# Side-chain swaps in an antibody Fv against a STAS/SEC14 domain protein

The target is a STAS/SEC14 domain-containing protein from Oceanicaulis: MPEIGVLRYNITGLETNAETEPGLVNICRRLEAEPQWTGVLFDHSQSQISYTLAEFSERVDYAIKHFPRRVKIAYVFNPQTFVVSARASKLLSSSGIQAQAFPNAKDALDYLVSTENWVRRA

The starting Fv, numbered sequentially along each chain: VH: EVQLVQSGAEVKKPGSSVKVSCKASGYTFTNDYIHWVRQAPGQGLEWIGEINPENGNTNYNQKFKDRATLTVDKSTSTAYMELSSLRSEDTAVYYCARWYVDEEEMKLRIIWGQGTLVTVSS VL: DIQMTQSPSSVSASVGDRVTITCKASQGILDFVAWYQQKPGKSPKLLIYASDNRQSGVPSRFSDSGSGTDFTLTISSLQPEDFATYFCQQLFNAPRTFGGGTKVEIK

The predicted pose of the binder on its target:
Amino acid sequence: MPEIGVLRYNITGLETNAETEPGLVNICRRLEAEPQWTGVLFDHSQSQISYTLAEFSERVDYAIKHFPRRVKIAYVFNPQTFVVSARASKLLSSSGIQAQAFPNAKDALDYLVSTENWVRRA
Amino acid sequence: EVQLVQSGAEVKKPGSSVKVSCKASGYTFTNDYIHWVRQAPGQGLEWIGEINPENGNTNYNQKFKDRATLTVDKSTSTAYMELSSLRSEDTAVYYCARWYVDEEEMKLRIIWGQGTLVTVSS
Amino acid sequence: DIQMTQSPSSVSASVGDRVTITCKASQGILDFVAWYQQKPGKSPKLLIYASDNRQSGVPSRFSDSGSGTDFTLTISSLQPEDFATYFCQQLFNAPRTFGGGTKVEIK
């Protein structure tokens, strides 16, 4: 979605660490190299989780360390990925990264293209 | 009003199969996962599996993987759980449940069917 | 698969008592746990999930705590309507296993 500065990743099926961790590393490198990207959309509405909690924690820690603060992150969830997506967005937000979870892609995209200042919620 | 109405009680012989129905109303059937849970008399809850009605994707508890089949009929908004090679220990109340996210509060919600007693006896 | 071990299997208590129910996961799940109440002949009811996401209509006397592998549901002052069986469930991934249950009975 280059015309709005959003990188979109549609994740389907069973999410394994072997398939998703290399993708996260490549996304972070691309964001560093290409400053035109101001948003990333992770669409988990058609997937389910098979990675471990330790692997989840490593992914969040990597994002906290490497994601540029200029970039907003949006997760799109389904009822099965909701709890994990909500937790990931909260952990990122608590670390100063603009992140939020949404039930559909439309609301996620609206968030990512918004110019309004991020407001931390308690 | 959202409702999940299950088929009536069944008495089955060992070695046979049972197919329990769960008819949904009051919401868009394909939006939310349907879970199946059972409870033997005087016992705890046991998760059987889940199905995404939109695409038919399933997850099973490995204990039931070889004997349980979850399906949906989108045209009638009905979910089905079939359990084959029945044994006396399969005597239980079988529940379906709609697992969804309340978008106003961003909270997980669950709506349960009334339960279906399946009795397996010689 | 993640196993959930719940204790005690039953509790005898009086109205006004503080009741604590514990659940242990076989591996770390952060606070991805749900708590259910079930009365005889009825479907289970979700009370709380994932650190104080209390369902509408659930009284504030119900609270949960814990992270990692050890979780508790606390009823701070037991009421007559709270005599029921309680279950935990892990919410991280499939299979979404339940604990064995805790029956709270009148003393």

Every structure and binding outcome described here comes from computation rather than experiment.

Variant 1. Arginine in place of VH Trp99 and alanine in place of VL Phe32 leave the binder predicted to stick about as tightly as before. Either residue at VH 99, in CDR-H3, only grazes target Pro79 and Gln80. In CDR-L1, Phe32 lies against target Val83, Val84 and Arg87, whereas alanine reaches only Val83, and the salt bridge from VL Asp31 to target Arg87 disappears. The contacts do not explain why these losses cost so little. The starting design remains the current lead.

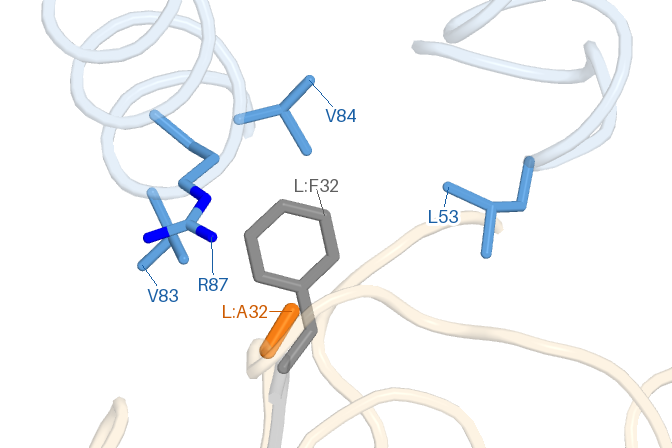
Alanine (orange) in place of VL Phe32 (gray), with target Leu53, Val83, Val84 and Arg87 (blue). The close-ups each come from a single predicted structure, whose polar contacts are dashed; the text follows the consensus of the predictions, so the two can differ.

Variant 2. The binder with proline in place of VL Leu30 and leucine in place of VL Tyr49 is expected to bind less avidly than the current lead. Leu30, in CDR-L1, covers target Leu53 and Phe56, while the framework Tyr49 meets target Phe82 and Val83. The variant cannot be placed reliably on the target. Smaller side chains may cover these two hydrophobic patches poorly, and proline may also distort the loop.

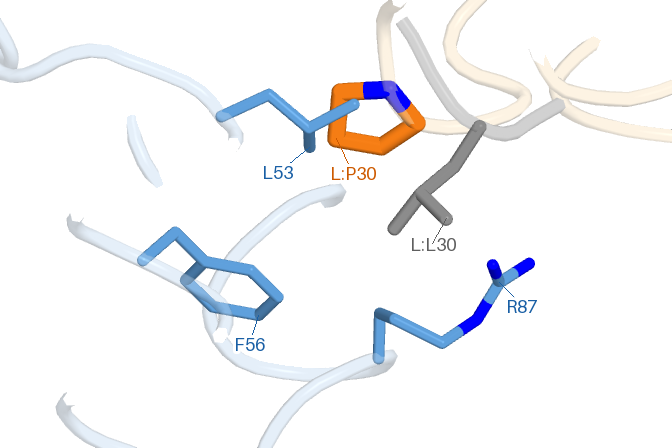
Proline in place of VL Leu30, overlaid on the earlier pose, with target Leu53, Phe56 and Arg87.

Variant 3. With valine in place of VL Ile29 and tyrosine in place of VL Phe32, predicted affinity trails that of the current lead. Ile29 only brushes target Leu53, while Phe32 rests on the target helix bearing Val83, Val84 and Arg87. No dependable binding mode emerges. The added hydroxyl may fit badly there, or valine may give CDR-L1 less internal support.

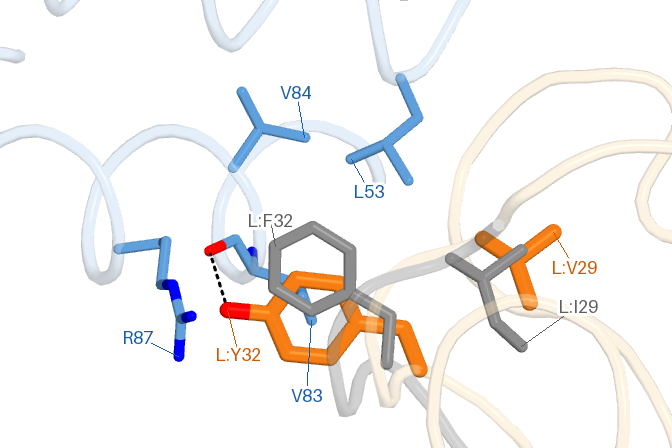
Valine and tyrosine in place of VL Ile29 and Phe32, with target Leu53, Val83, Val84 and Arg87.

Variant 4. Put simply, alanine in place of VL Phe32 and serine in place of VL Arg96 make the modelled binder stick more tightly. Alanine again retains only target Val83, and serine, in CDR-L3, largely gives up arginine's contact with target Gln80. VH Tyr33 and His35 also lose interactions with Gln80. In exchange, VH Glu103 hydrogen-bonds to target Asn104, VH Met106 reaches target Pro103, and VL Ala50 meets target Val83. Removing bulk may let the Fv settle differently. This variant becomes the current lead.

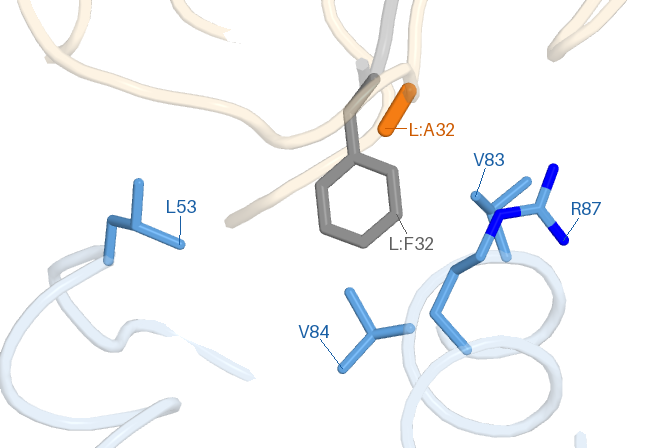
Alanine in place of VL Phe32, with target Leu53, Val83, Val84 and Arg87.

Variant 5. The binder with histidine in place of VL Asn93 and arginine in place of VL Ser96 is predicted to bind less avidly than the current lead. Asn93, in CDR-L3, touches target Ser50 and hydrogen-bonds to the backbone of target Tyr51; histidine lies against target Ile49 instead. Arginine regains target Gln80, but hydrogen bonds from VH Glu50 to target Gln48 and from VH Glu103 to target Asn104 vanish. The added packing apparently fails to repay these polar losses.

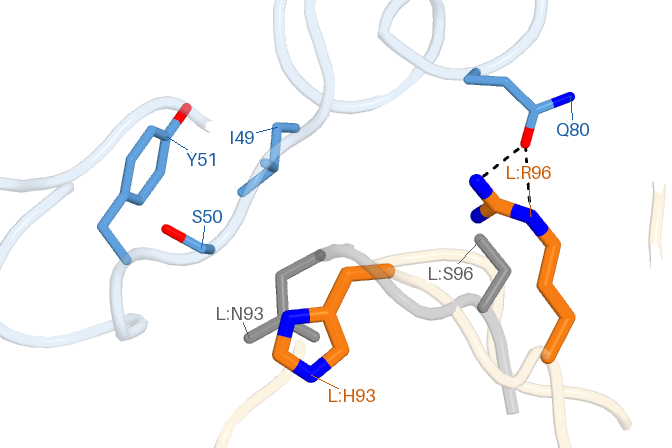
Histidine and arginine in place of VL Asn93 and Ser96, with target Ile49, Ser50, Tyr51 and Gln80.

Variant 6. The computed affinity conferred by asparagine in place of VH Asp32 and arginine in place of VL Ser96 falls below that of the current lead. Asparagine, in CDR-H1, adds only a glancing contact with target Pro79. Arginine presses on target Gln80 and hydrogen-bonds to its backbone, but the bond to target Asn104 and the salt bridge to target Arg87 are lost. Two setbacks now share Arg96, which suggests that its bulk or charge is unwelcome, although neither tests it alone.

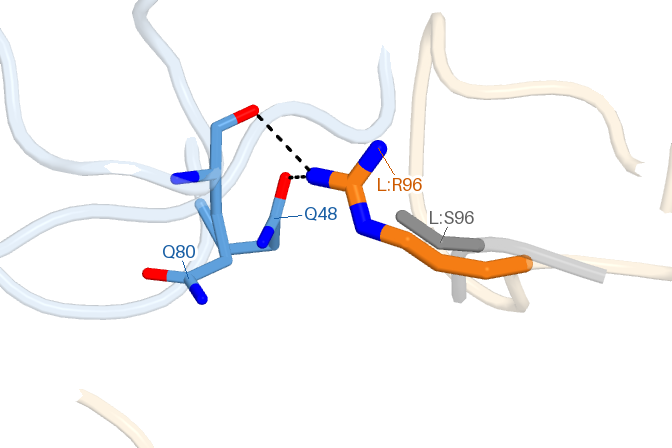
Arginine in place of VL Ser96, with target Gln48 and Gln80.

Variant 7. Tyrosine in place of VH Glu104 and histidine in place of VL Leu91 are predicted to make the binder stick less tightly. Glu104, in CDR-H3, has no lasting contact, while tyrosine reaches target Arg121 and Ala122. Histidine abandons leucine's contact with target Val83 and merely skims Pro79 and Gln80, and VL Phe92 loses target Phe56. Contact with a possibly mobile chain end seems a poor trade for hydrophobic packing on the helices.

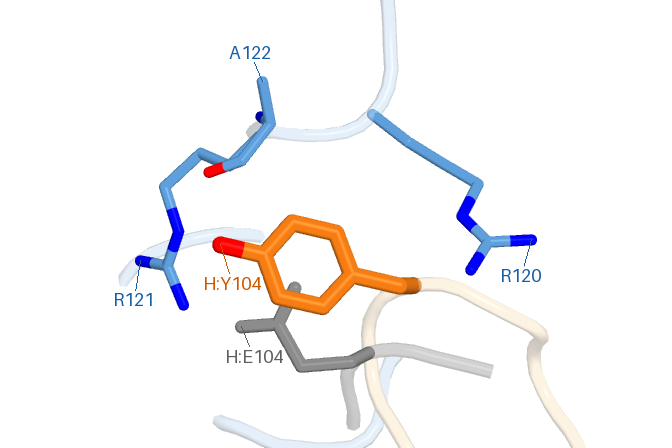
Tyrosine in place of VH Glu104, with target Arg120, Arg121 and Ala122.

Variant 8. The binder with lysine in place of VL Leu30 and serine in place of VL Asn93 is expected to bind far less avidly than the current lead. Leu30 sits against target Leu53, Phe56 and Arg87, where lysine would bring positive charge to a greasy patch beside an arginine. Serine may be too short to keep asparagine's bond to the target Tyr51 backbone. Both reasons are inferences, since the variant has no trustworthy placement.

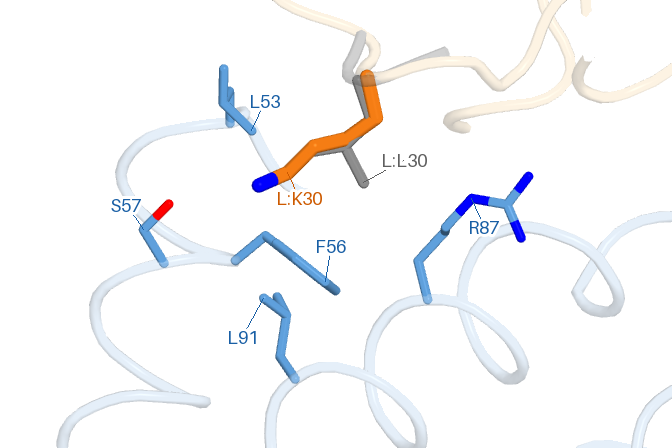
Lysine in place of VL Leu30, overlaid on the earlier pose, with target Leu53, Phe56, Ser57, Arg87 and Leu91.

Variant 9. With leucine in place of VL Ala50 and lysine in place of VL Ala94, predicted affinity falls far behind that of the current lead. Ala50, in CDR-L2, touches target Val83. Ala94, in CDR-L3, lies against target Gln48 and shares a backbone-to-backbone hydrogen bond with target Ile49. The new contacts cannot be resolved, but long side chains plausibly obstruct such close approaches.

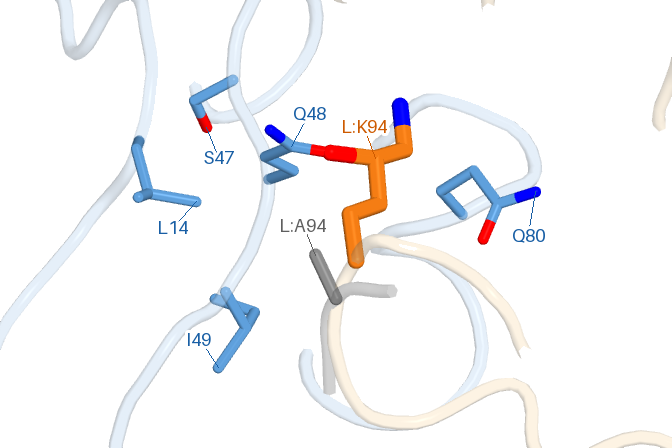
Lysine in place of VL Ala94, with target Leu14, Ser47, Gln48, Ile49 and Gln80.

Variant 10. Serine in place of VH Asn55 and tyrosine in place of VL Gly28 make the modelled binder stick far less tightly. Asn55, in CDR-H2, only grazes target Gln46, and Gly28, in CDR-L1, only grazes target Leu53. These faint contacts do not explain the drop, and the variant's position on the target is uncertain. Glycine may permit a loop shape that tyrosine cannot adopt.

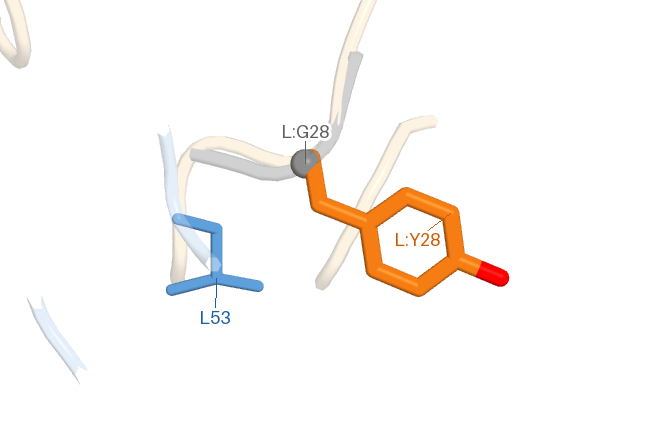
Tyrosine in place of VL Gly28, with target Leu53.

Variant 11. The binder with serine in place of VH Tyr33 and methionine in place of VH Lys107 is predicted to bind more avidly than the current lead. Serine, in CDR-H1, forfeits tyrosine's hydrogen bond to target Gln46. Methionine, in CDR-H3, lightly touches target Phe82, where lysine has no stable contact. The contacts hardly account for the gain, though shedding bulk or charge may help. Both swaps carry forward.

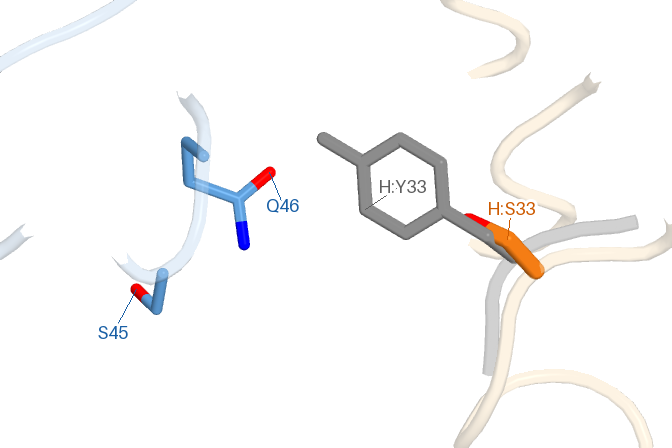
Serine in place of VH Tyr33, with target Ser45 and Gln46.

Variant 12. The computed affinity conferred by threonine in place of VH Glu103 and leucine in place of VL Phe92 trails that of the current lead by a wide margin. Glu103, in CDR-H3, touches target Pro103 and hydrogen-bonds to Asn104, despite lying near the target's like-charged Asp107. Phe92, in CDR-L3, spans target Thr52, Leu53, Phe56 and Val84. No convincing complex emerges. Losing the broad ring or the hydrogen bond may outweigh any relief of repulsion.

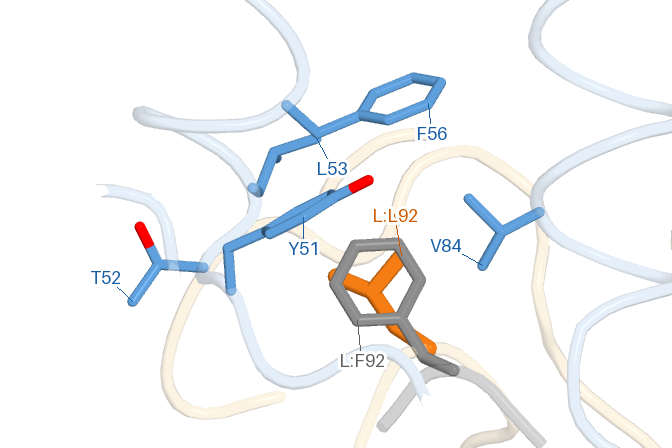
Leucine in place of VL Phe92, with target Tyr51, Thr52, Leu53, Phe56 and Val84.

Variant 13. Put simply, asparagine in place of VH Asp32 and arginine in place of VL Pro95 are predicted to make the binder stick more tightly. Neither original residue holds the target; asparagine just brushes target Pro79, and arginine stays clear. Elsewhere, VL Phe92 gains target Tyr51 and a backbone hydrogen bond to Gln80, and VH Glu103 no longer sits close to target Asp107. VH Met106 loses target Phe77, and VL Ala32 loses target Val83. Replacing proline may relax CDR-L3, but the two effects are inseparable here. Both swaps join the current lead.

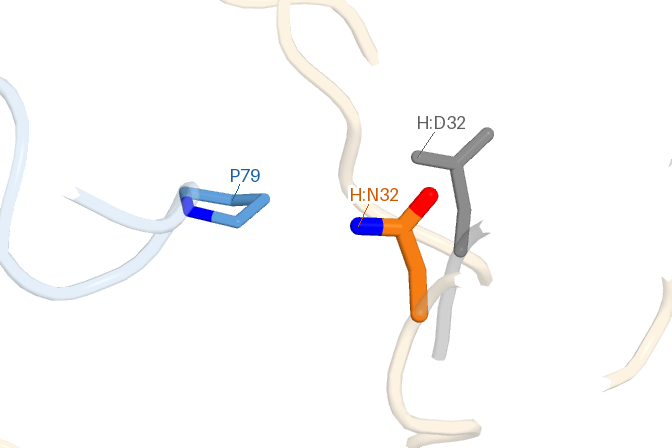
Asparagine in place of VH Asp32, with target Pro79.

Variant 14. The binder with leucine in place of VH Met107 and tyrosine in place of VL Phe92 is expected to bind far less avidly than the current lead. Met107 only skims target Phe82, whereas Phe92 nestles among target Tyr51, Thr52, Leu53 and Val84. The variant cannot be positioned with confidence. Together with variant 12, this suggests a site that suits phenylalanine better than either a smaller side chain or a hydroxyl-bearing ring, though neither swap is tested alone.

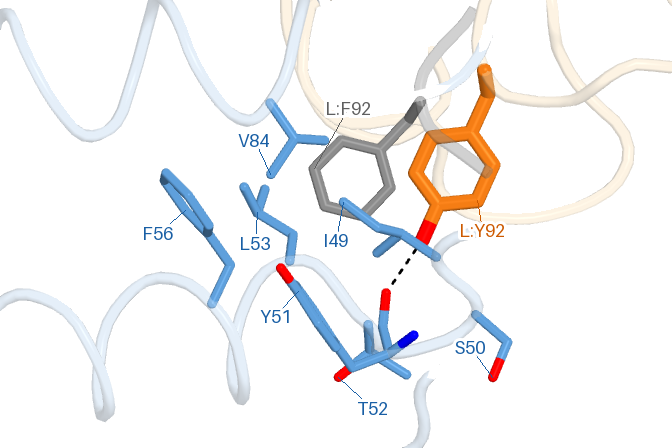
Tyrosine in place of VL Phe92, with target Ile49 through Leu53, Phe56 and Val84.

Variant 15. With threonine in place of VH Glu103 and serine in place of VL Ala94, predicted affinity trails that of the current lead. Threonine keeps target Pro103, and serine keeps target Gln48 and Gln80. However, the backbone hydrogen bonds from VL 94 to target Ile49 and from VL Phe92 to target Gln80 disappear, as does some CDR-H3 packing. A new bond from VH His35 to target Gln80 apparently does not compensate. The milder outcome with threonine here points to VL Leu92 as the larger problem in variant 12.

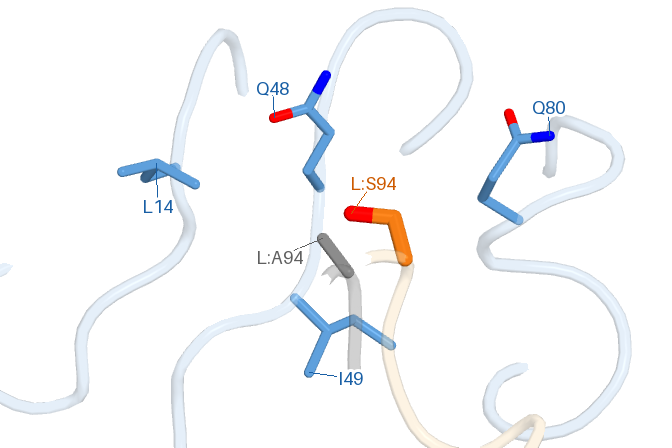
Serine in place of VL Ala94, with target Leu14, Gln48, Ile49 and Gln80.

The best design is variant 13, predicted to bind far better than the start. It carries VH Asn32, Ser33 and Met107 with VL Ala32, Arg95 and Ser96: VH: EVQLVQSGAEVKKPGSSVKVSCKASGYTFTNNSIHWVRQAPGQGLEWIGEINPENGNTNYNQKFKDRATLTVDKSTSTAYMELSSLRSEDTAVYYCARWYVDEEEMMLRIIWGQGTLVTVSS VL: DIQMTQSPSSVSASVGDRVTITCKASQGILDAVAWYQQKPGKSPKLLIYASDNRQSGVPSRFSDSGSGTDFTLTISSLQPEDFATYFCQQLFNARSTFGGGTKVEIK

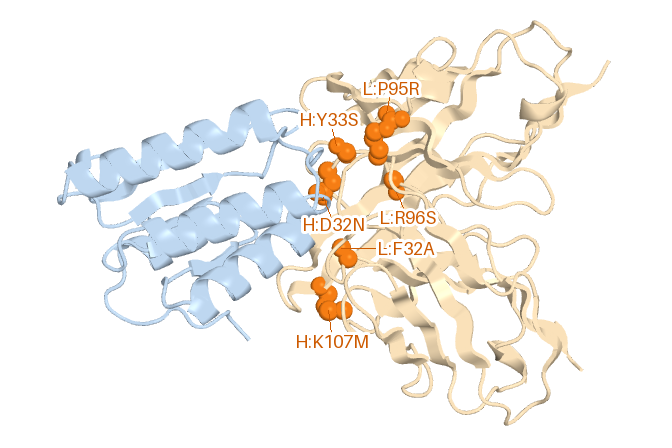
The final complex, with the target pale blue, the binder pale orange and side chains that differ from the start as orange spheres.

For this target, the predictions favor hydrophobic cover of the helical surface: phenylalanine at VL 92 against target Leu53 and Val84, leucine at VL 30 against target Leu53 and Phe56, and VL Tyr49 and Ala50 against target Val83. An aspartate at VL 31 pairs with target Arg87, alanine at VL 94 allows backbone pairing with target Ile49, and VH Asn52 hydrogen-bonds to target Gln46. Nonpolar VH Trp99, Val101, Met106 and Leu108 cover target Phe77, Pro79, Phe82 and Pro103.

The predicted gains come from paired swaps around these anchors, including smaller side chains at VL 32, VL 96 and VH 33. With the caution that every swap has a partner, the predictions disfavor replacing VL Phe92 or Leu30, adding bulk at VL 28, 50 or 94, placing histidine at VL 91 or 93, and restoring arginine at VL 96.